Substitutions in a nanobody designed against a DUF1851 domain-containing protein

The target is a DUF1851 domain-containing protein from Gammaproteobacteria.

Target sequence: MKKLLITLICMVSISNSANAYEIFKPIDTKETISCWASSFPNYTEIIGYSSLGHIFMKSPSDNAYAVLHPFKKGAKSYGVFENTAQFEKQILQEESFQTFVLNLDHVEQIGKHLGPLKEEEIYIPHPYPFLGGDESIDSYSKGNVWVMLEIVGQFYDVCS

Starting nanobody, numbered sequentially along the chain: QVQLVESGGGLVQPGGSLRLSCAASGSTFSTSIMGWYRQAPGKQRELVAHITGSGFTIYADSVKGRFTISRDNAKNTVYLQMNSLKPEDTAVYYCNEVVIDGPVLEDSFAEVYVSWGQGTQVTVSS

Backbone model:
């Protein structure tokens, strides 16, 4: 389908295995993660995700950026940037973000255990942290990022 | 303090059935996520099933089609109906309650509270 082809092209062009995230041409928040759209009405675009399932959202009306944390039932806003490349350079590549959000060392260990991610795949802990999971290396599997977002939305009862 | 009390465990032959109950006290039961976990000797505690306040359910692959989780909000009780029991279902079964306090907001994260029961033994053997 055209949506799947666009996603594949964006992911191939980024070639970002060292950064533990994917950036792509904006896709629609409501069409992609409908359970979450009403909670973030201004963030109508998704521009990427981390290997652990954080969702990078954009408000196109004022170029504001936020990061959705599915397992914490919330998002952190980062303010306004000229474009996604500036957001990436100043936030996604910043050392504390890479350490505490992207969790690069943890993701490296998971990757040694499970192997690399395919298109639209992330590492998913079982059980989810909000259900009492400990996020140990052995607790992870690979799964589809959008399916994970829907399931977590069901647990939070935000899909209705 | 939330207290969770499991009951209904016991000894049963393979192919048999049991129904576990978990009564919750001192909680806002109707909106909580209720669950069943199990732990066999020398093994890690593993998920069996979860049910949300709205009735959304998740099951471990090993129990799908054999086990059913349900809740009765009037009685503050969650149930696990276990059918077609196998020796590998032998474990201590634990009830848990997850309360997620807080709305979905920008620049705010919800508080999460997890409580566990004491467990009930299920033994499946001939």
């Amino acid at each position: 389908m055209k949506k799947l082809l666009i996603t594949l092209i964006c992911m191939v062009s980024i070639s970002n295995s060292a950064n533990a995230y994917e950036i792509f041409k904006p896709i629609d928040t409501k069409e992609t993660i409908s359970c979450w759209a009403s909670s973030f009405p201004n963030y109508t675009e998704i521009i990427g995700y981390s290997s652990l399932g954080h969702i990078f959202m954009k408000s196109p009306s004022d170029n504001a950026y936020a990061v959705l944390h599915p397992f914490k039932k919330g998002a952190k806003s980062y303010g306004v940037f000229e474009n996604t490349a500036q957001f990436e350079k100043q936030i996604l590549q910043e050392e504390s973000f890479q350490t505490f959000v992207l969790n690069l060392d943890h993701v490296e260990q998971i990757g040694k255990h499970l192997g690399p991610l395919k298109e639209e795949e992330i590492y998913i802990p079982h059980p989810y942290p909000f259900l009492g999971g400990d996020e140990s290396i052995d607790s992870y599997s690979k799964g589809n990022v959008w399916v994970m977002l829907e399931i977590v939305g069901q647990f939070y009862d935000v899909c209705s | 303090q939330v207290q969770l009390v499991e009951s209904g465990g016991g000894l049963v032959q393979p192919g048999g059935s049991l129904r576990l109950s978990c009564a919750a006290s001192g909680s806002t039961f109707s909106t909580s996520i209720m669950g069943w976990y199990r732990q066999a000797p020398g093994k890690q505690r593993e998920l069996v099933a979860h049910i949300t306040g709205s009735g959304f359910t998740i099951y471990a692959d090993s129990v799908k089609g054999r086990f059913t989780i349900s809740r009765d909000n009037a009685k503050n009780t969650v149930y696990l109906q276990m059918n077609s029991l196998k020796p590998e279902d032998t474990a201590v079964y634990y009830c848990n309650e997850v309360v997620i306090d807080g709305p979905v907001l920008e620049d705010s994260f919800a508080e999460v509270y997890v409580s566990w029961g004491q467990g009930t033994q299920v033994t499946v053997s001939s």

All structures and binding effects are computed rather than measured, and may be in error.

Once I33E and D107E are introduced, the nanobody is predicted to become a far weaker binder. In the starting design, binder I33 (CDR1) rests against target L131 and F155, while binder D107 (CDR3) hydrogen bonds to target strand residues A75 and S77. The variant cannot be placed reliably on the target. A charge on the hydrophobic patch is a plausible cause, although the substitutions are not separated. The starting design remains the parent sequence, which is replaced only when a variant improves on it.

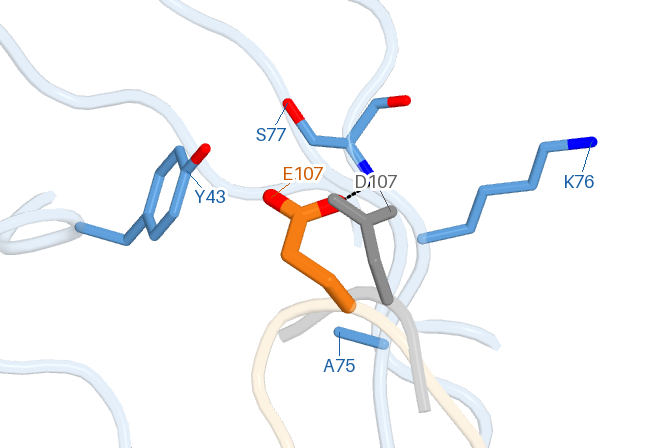
D107E beside target Y43, A75, K76 and S77, with the old side chain in gray, the new one in orange and target residues in blue. Each close-up shows one of several predicted models, with close polar atoms joined by dashes; a bond that most other predictions lack is treated as absent in the text.

For F56W with V114Y, the predicted consequence is that binding holds. In CDR2, W56 meets target Q154 and F155 as the phenylalanine does. In CDR3, V114 only grazes target F130 and G132, whereas Y114 lies against G132. The added bulk brings no evident benefit, and neither substitution is kept.

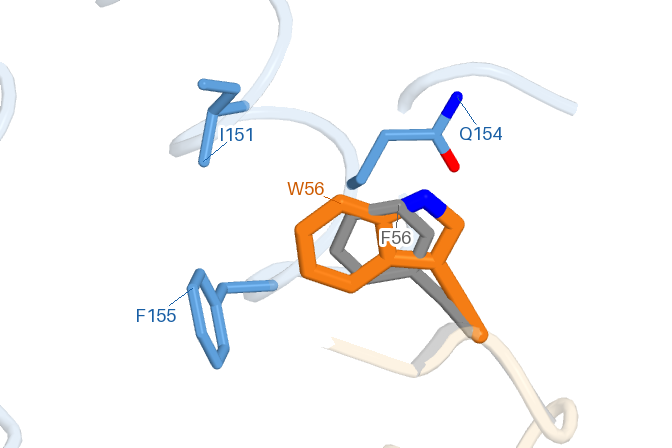
F56W beside target I151, Q154 and F155.

The binder bearing S108R is predicted to engage the target about as tightly as the parent sequence does. Both residues merely brush target K73, G74 and A75, which probably explains why this CDR3 position tolerates a long, charged side chain. Serine is retained.

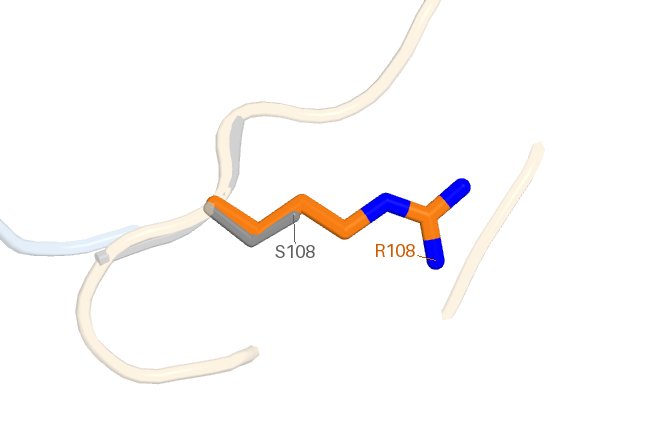
S108R, with no target residue near enough to be drawn.

Binding is next modelled for I58V, which neither helps nor hurts. Valine is one carbon smaller but still reaches target F155 from CDR2, so either branched side chain appears adequate. The parent sequence is unchanged.

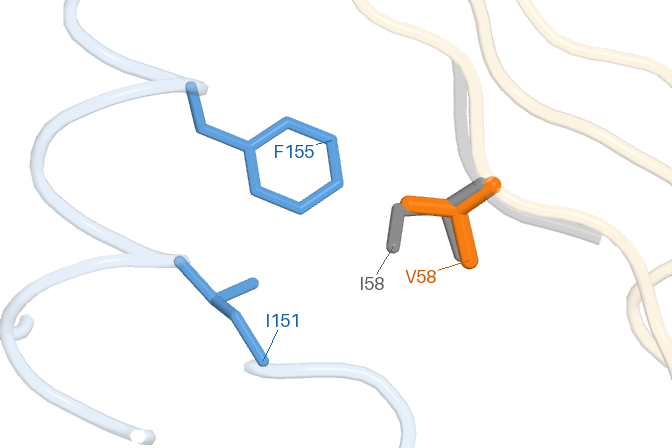
I58V beside target I151 and F155.

The computed effect of S108T with F109N is to lower affinity sharply. The ring of binder F109 lies across target H69, K72, G74 and A75, but the smaller, polar asparagine retains only K72. Binder E106 and D107 also lose their packing against target Y43 and S77, respectively. Position 108 stays peripheral, making loss of the ring the likelier cause.

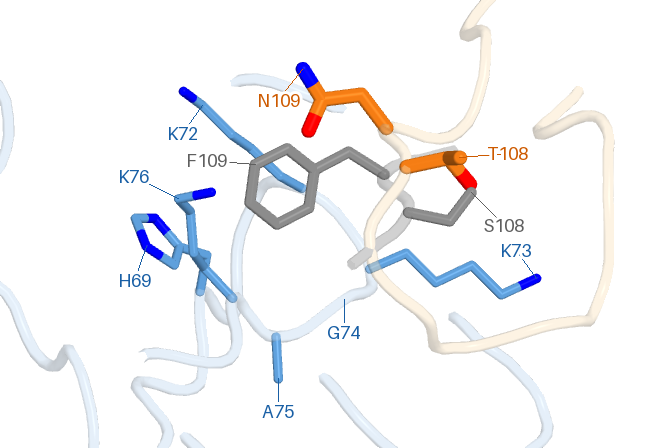
F109N and S108T beside target H69 and K72 to K76.

Once S54Y, G102P and A110S are introduced, the nanobody is expected to bind far more weakly. In the parent sequence, binder S54 hydrogen bonds to target D157, and the backbones of binder G102 and A110 bond to target K73 and K72, respectively. No dependable model of the new complex emerges. Tyrosine might disrupt the D157 bond and proline might distort CDR3, but no single substitution can be blamed.

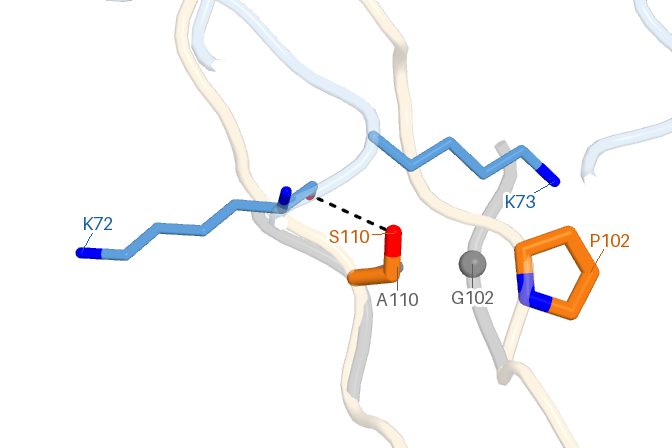
A110S and G102P beside target K72 and K73.

The binder bearing P103G, L105A and V112P is predicted to engage the target more tightly than the parent sequence does. The contacts do not explain the gain: binder position 103 still skims target K73, 105 keeps its backbone bond to target A75, and 112 stays against target F130. Removing one proline and adding another may suit the bound shape of CDR3. All three substitutions are carried forward.

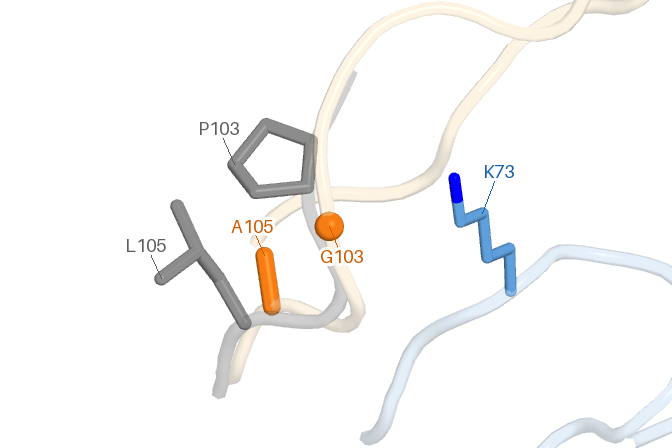
L105A and P103G beside target K73.

Binding is modelled for D101N, F109K and P112M, which together hurt it. Binder position 101 has no lasting contact in either form, and M112 reaches target K72 and Y156 in addition to F130. However, K109 loses the contacts made by the phenylalanine, and binder A110 loses its backbone bond to target K72. A flexible cation is probably a poor replacement for a ring on this lysine-rich stretch of the target.

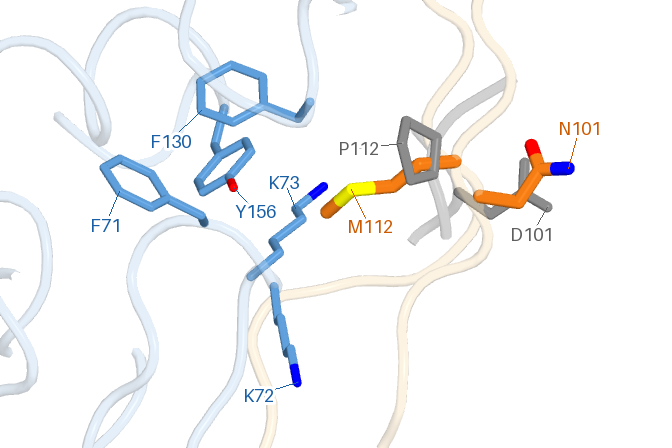
P112M and D101N with target F71, K72, K73, F130 and Y156.

Together, D107Y and S108T lower the predicted affinity. Binder D107 hydrogen bonds to the backbone of target A75 and to both the backbone and side chain of S77. Tyrosine still leans on S77 but forms none of these bonds, while binder T108 only grazes target G74. The lost polar pairing is the likely cost.

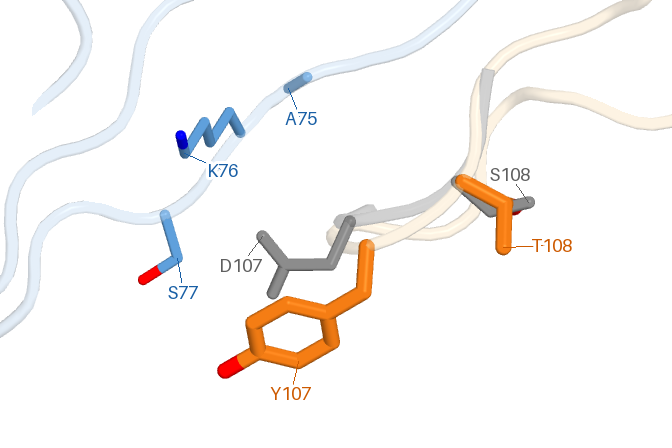
D107Y and S108T beside target A75, K76 and S77.

Once G102N is introduced, the nanobody becomes a weaker binder in the prediction. The backbone hydrogen bond to target K73 persists, so the contacts offer no explanation. Glycine adopts backbone angles that are costly for most residues, and CDR3 may need that freedom here.

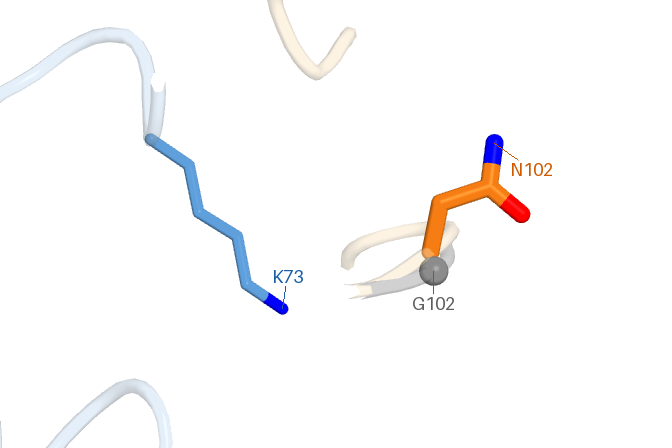
G102N beside target K73.

For I33F with V114Y, the predicted consequence is that binding worsens. Binder Y114 extends from target G132 onto F130 and L131 and hydrogen bonds to the backbone of that loop. Binder Y37, L47 and F56 also gain contacts, with target L131, P127 and I151, respectively. However, binder F33 trades target L131 for Y156 while keeping F155, and binder V98 loses L131 too. Disturbed packing around L131 may outweigh the additions.

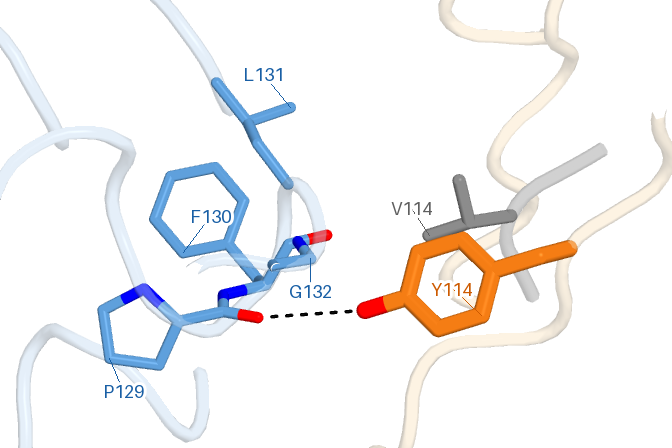
V114Y beside target P129, F130, L131 and G132.

The binder bearing E111K is predicted to engage the target more tightly than the parent sequence does. Neither residue makes a persistent contact with the target, so direct interactions do not account for the gain. The charge reversal may act on the conformation or electrostatics of the acidic CDR3. E111K joins the parent sequence.

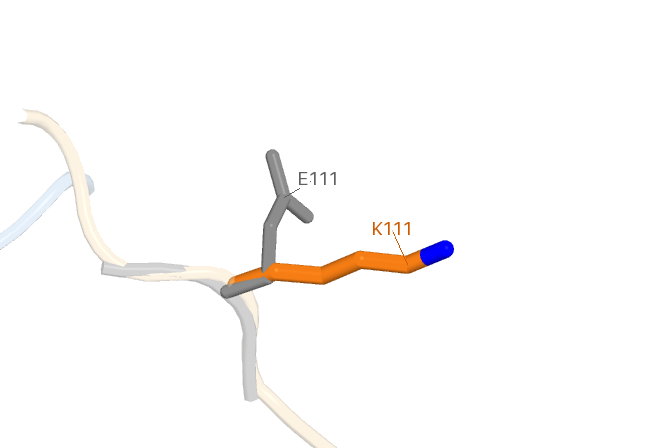
E111K, with no target residue near enough to be drawn.

Binding is modelled for I58V and V114I, which together help it. Binder V58 keeps its contact with target F155, and I114 settles against target L131, which the shorter valine scarcely reaches. Because I58V alone is neutral in an earlier background, V114I is the likelier contributor, although it is not tested separately. Both are carried forward.

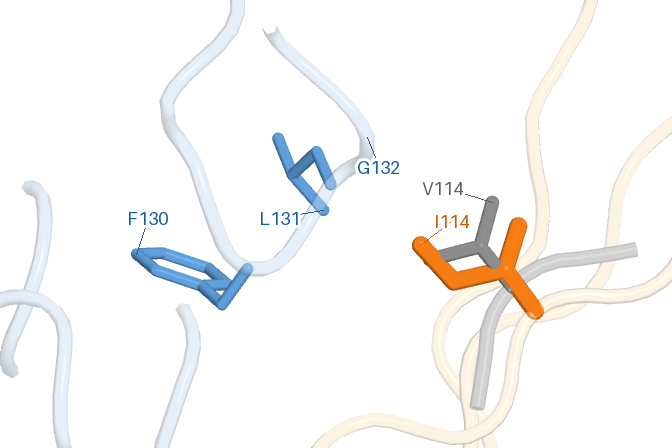
V114I beside target F130, L131 and G132.

The computed effect of F109A is to lower affinity. Alanine retains target K72 but gives up H69, G74 and A75, and a new contact between binder E106 and target F40 does not compensate. This single substitution supports the inference that the site favors the broad surface of a phenyl ring.

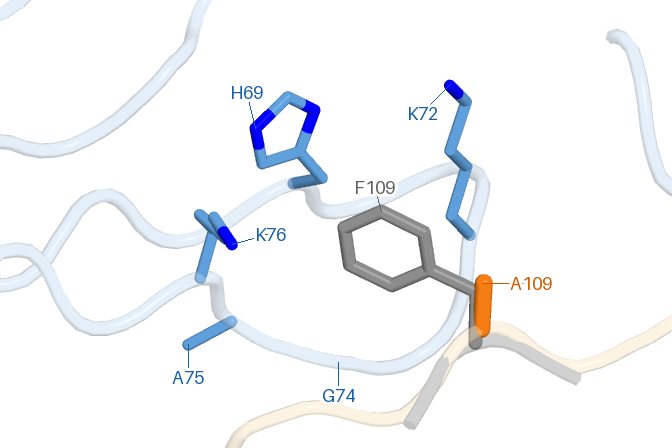
F109A beside target H69, K72, G74, A75 and K76.

Once A110G is introduced, the nanobody is predicted to be neither a tighter nor a weaker binder. Glycine keeps the backbone bond to target K72 but no longer rests on K73. Binder V104 gains a backbone bond to target K73 while leaving W36 and F40. These changes may offset one another, and alanine is retained.

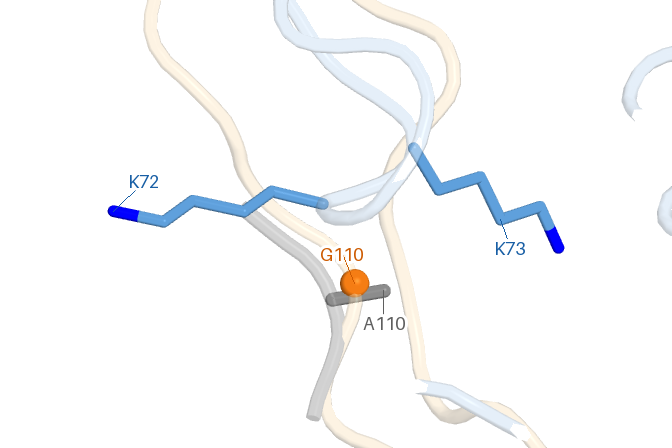
A110G beside target K72 and K73.

For I100G, G102T and F109Y together, the predicted consequence is that binding worsens greatly. The bound arrangement is too uncertain for new contacts to be assigned. I100G removes a side chain that spans target K73, F130 and Y156, G102T restricts a backbone that bonds to target K73, and F109Y adds a hydroxyl to a well-packed ring. Any of these could contribute.

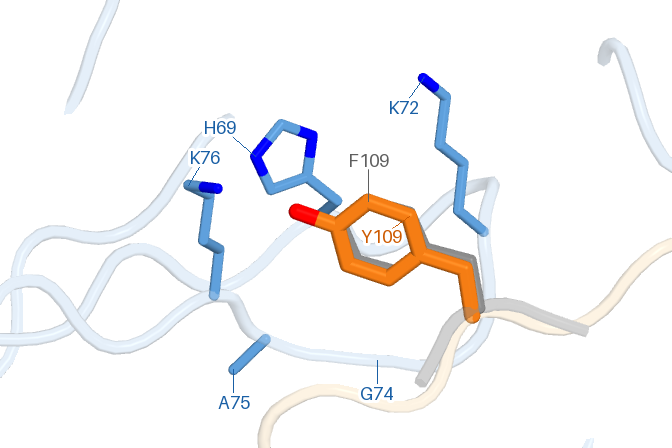
F109Y beside target H69, K72, G74, A75 and K76.

The binder bearing I33L, V104H and D107H is predicted to engage the target far less tightly than the parent sequence does. Binder L33 keeps target L131 and F155 and adds F130. Binder H104 gains hydrogen bonds to target S39 and K73 but leaves the aromatic W36 and F40. Binder H107 keeps the backbone bond to target A75 but touches S77 without bonding to it, and binder G102 loses its bond to target K73. The losses at 104 and 107 are both plausible causes.

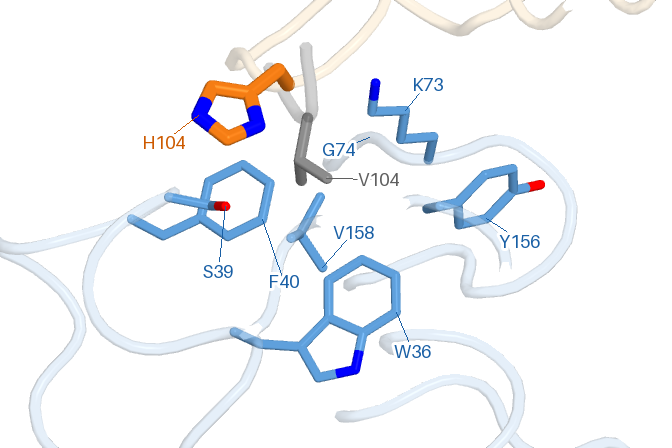
V104H beside target W36, S39, F40, K73, G74, Y156 and V158.

Binding is modelled for D107A and S108L, which together hurt it. Binder A107 preserves the backbone bond to target A75 but loses the hydrogen bonds to S77, while binder L108 remains at the margin of the interface. The missing carboxylate is the probable cause, and the parent sequence stands.

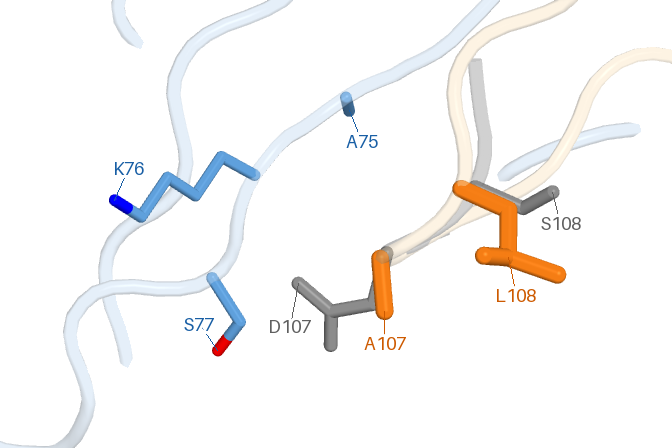
D107A and S108L beside target A75, K76 and S77.

The best design carries I58V, P103G, L105A, E111K, V112P and V114I. Its interface is modelled with confidence, and it is predicted to bind far better than the starting nanobody.

Final sequence: QVQLVESGGGLVQPGGSLRLSCAASGSTFSTSIMGWYRQAPGKQRELVAHITGSGFTVYADSVKGRFTISRDNAKNTVYLQMNSLKPEDTAVYYCNEVVIDGGVAEDSFAKPYISWGQGTQVTVSS

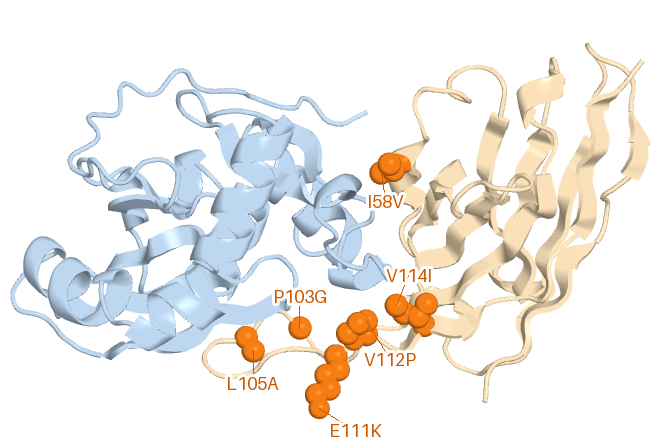
The final complex, with the target in pale blue, the binder in pale orange and side chains that differ from the start as orange spheres.

Overall, the predictions favor a binder that covers the hydrophobic target residues F130, L131, F155 and Y156 with mainly aliphatic side chains: I33, V58, V98, I100, P112 and I114. Binder H50, T52 and an aromatic residue at 56 complete this surface, and S54 bonds to target D157. Along target residues 69 to 77, the predictions favor CDR3 backbone hydrogen bonds, supported by phenylalanine at 109 and by aspartate at 107 to pair with target S77. Nearby, the small, nonpolar binder V104 meets target W36 and F40, and binder E106 bonds to target Y43.

Within CDR3, the predictions also favor glycine at 102, lysine at 111 and the combination of G103, A105 and P112, while tolerating arginine at 108 and glycine at 110. They argue against replacing G102 or removing the ring of F109. Substitutions at binder I33 and D107 also fare poorly throughout, although they are only tested alongside others. Extra contacts that come at the expense of this core are not expected to improve binding.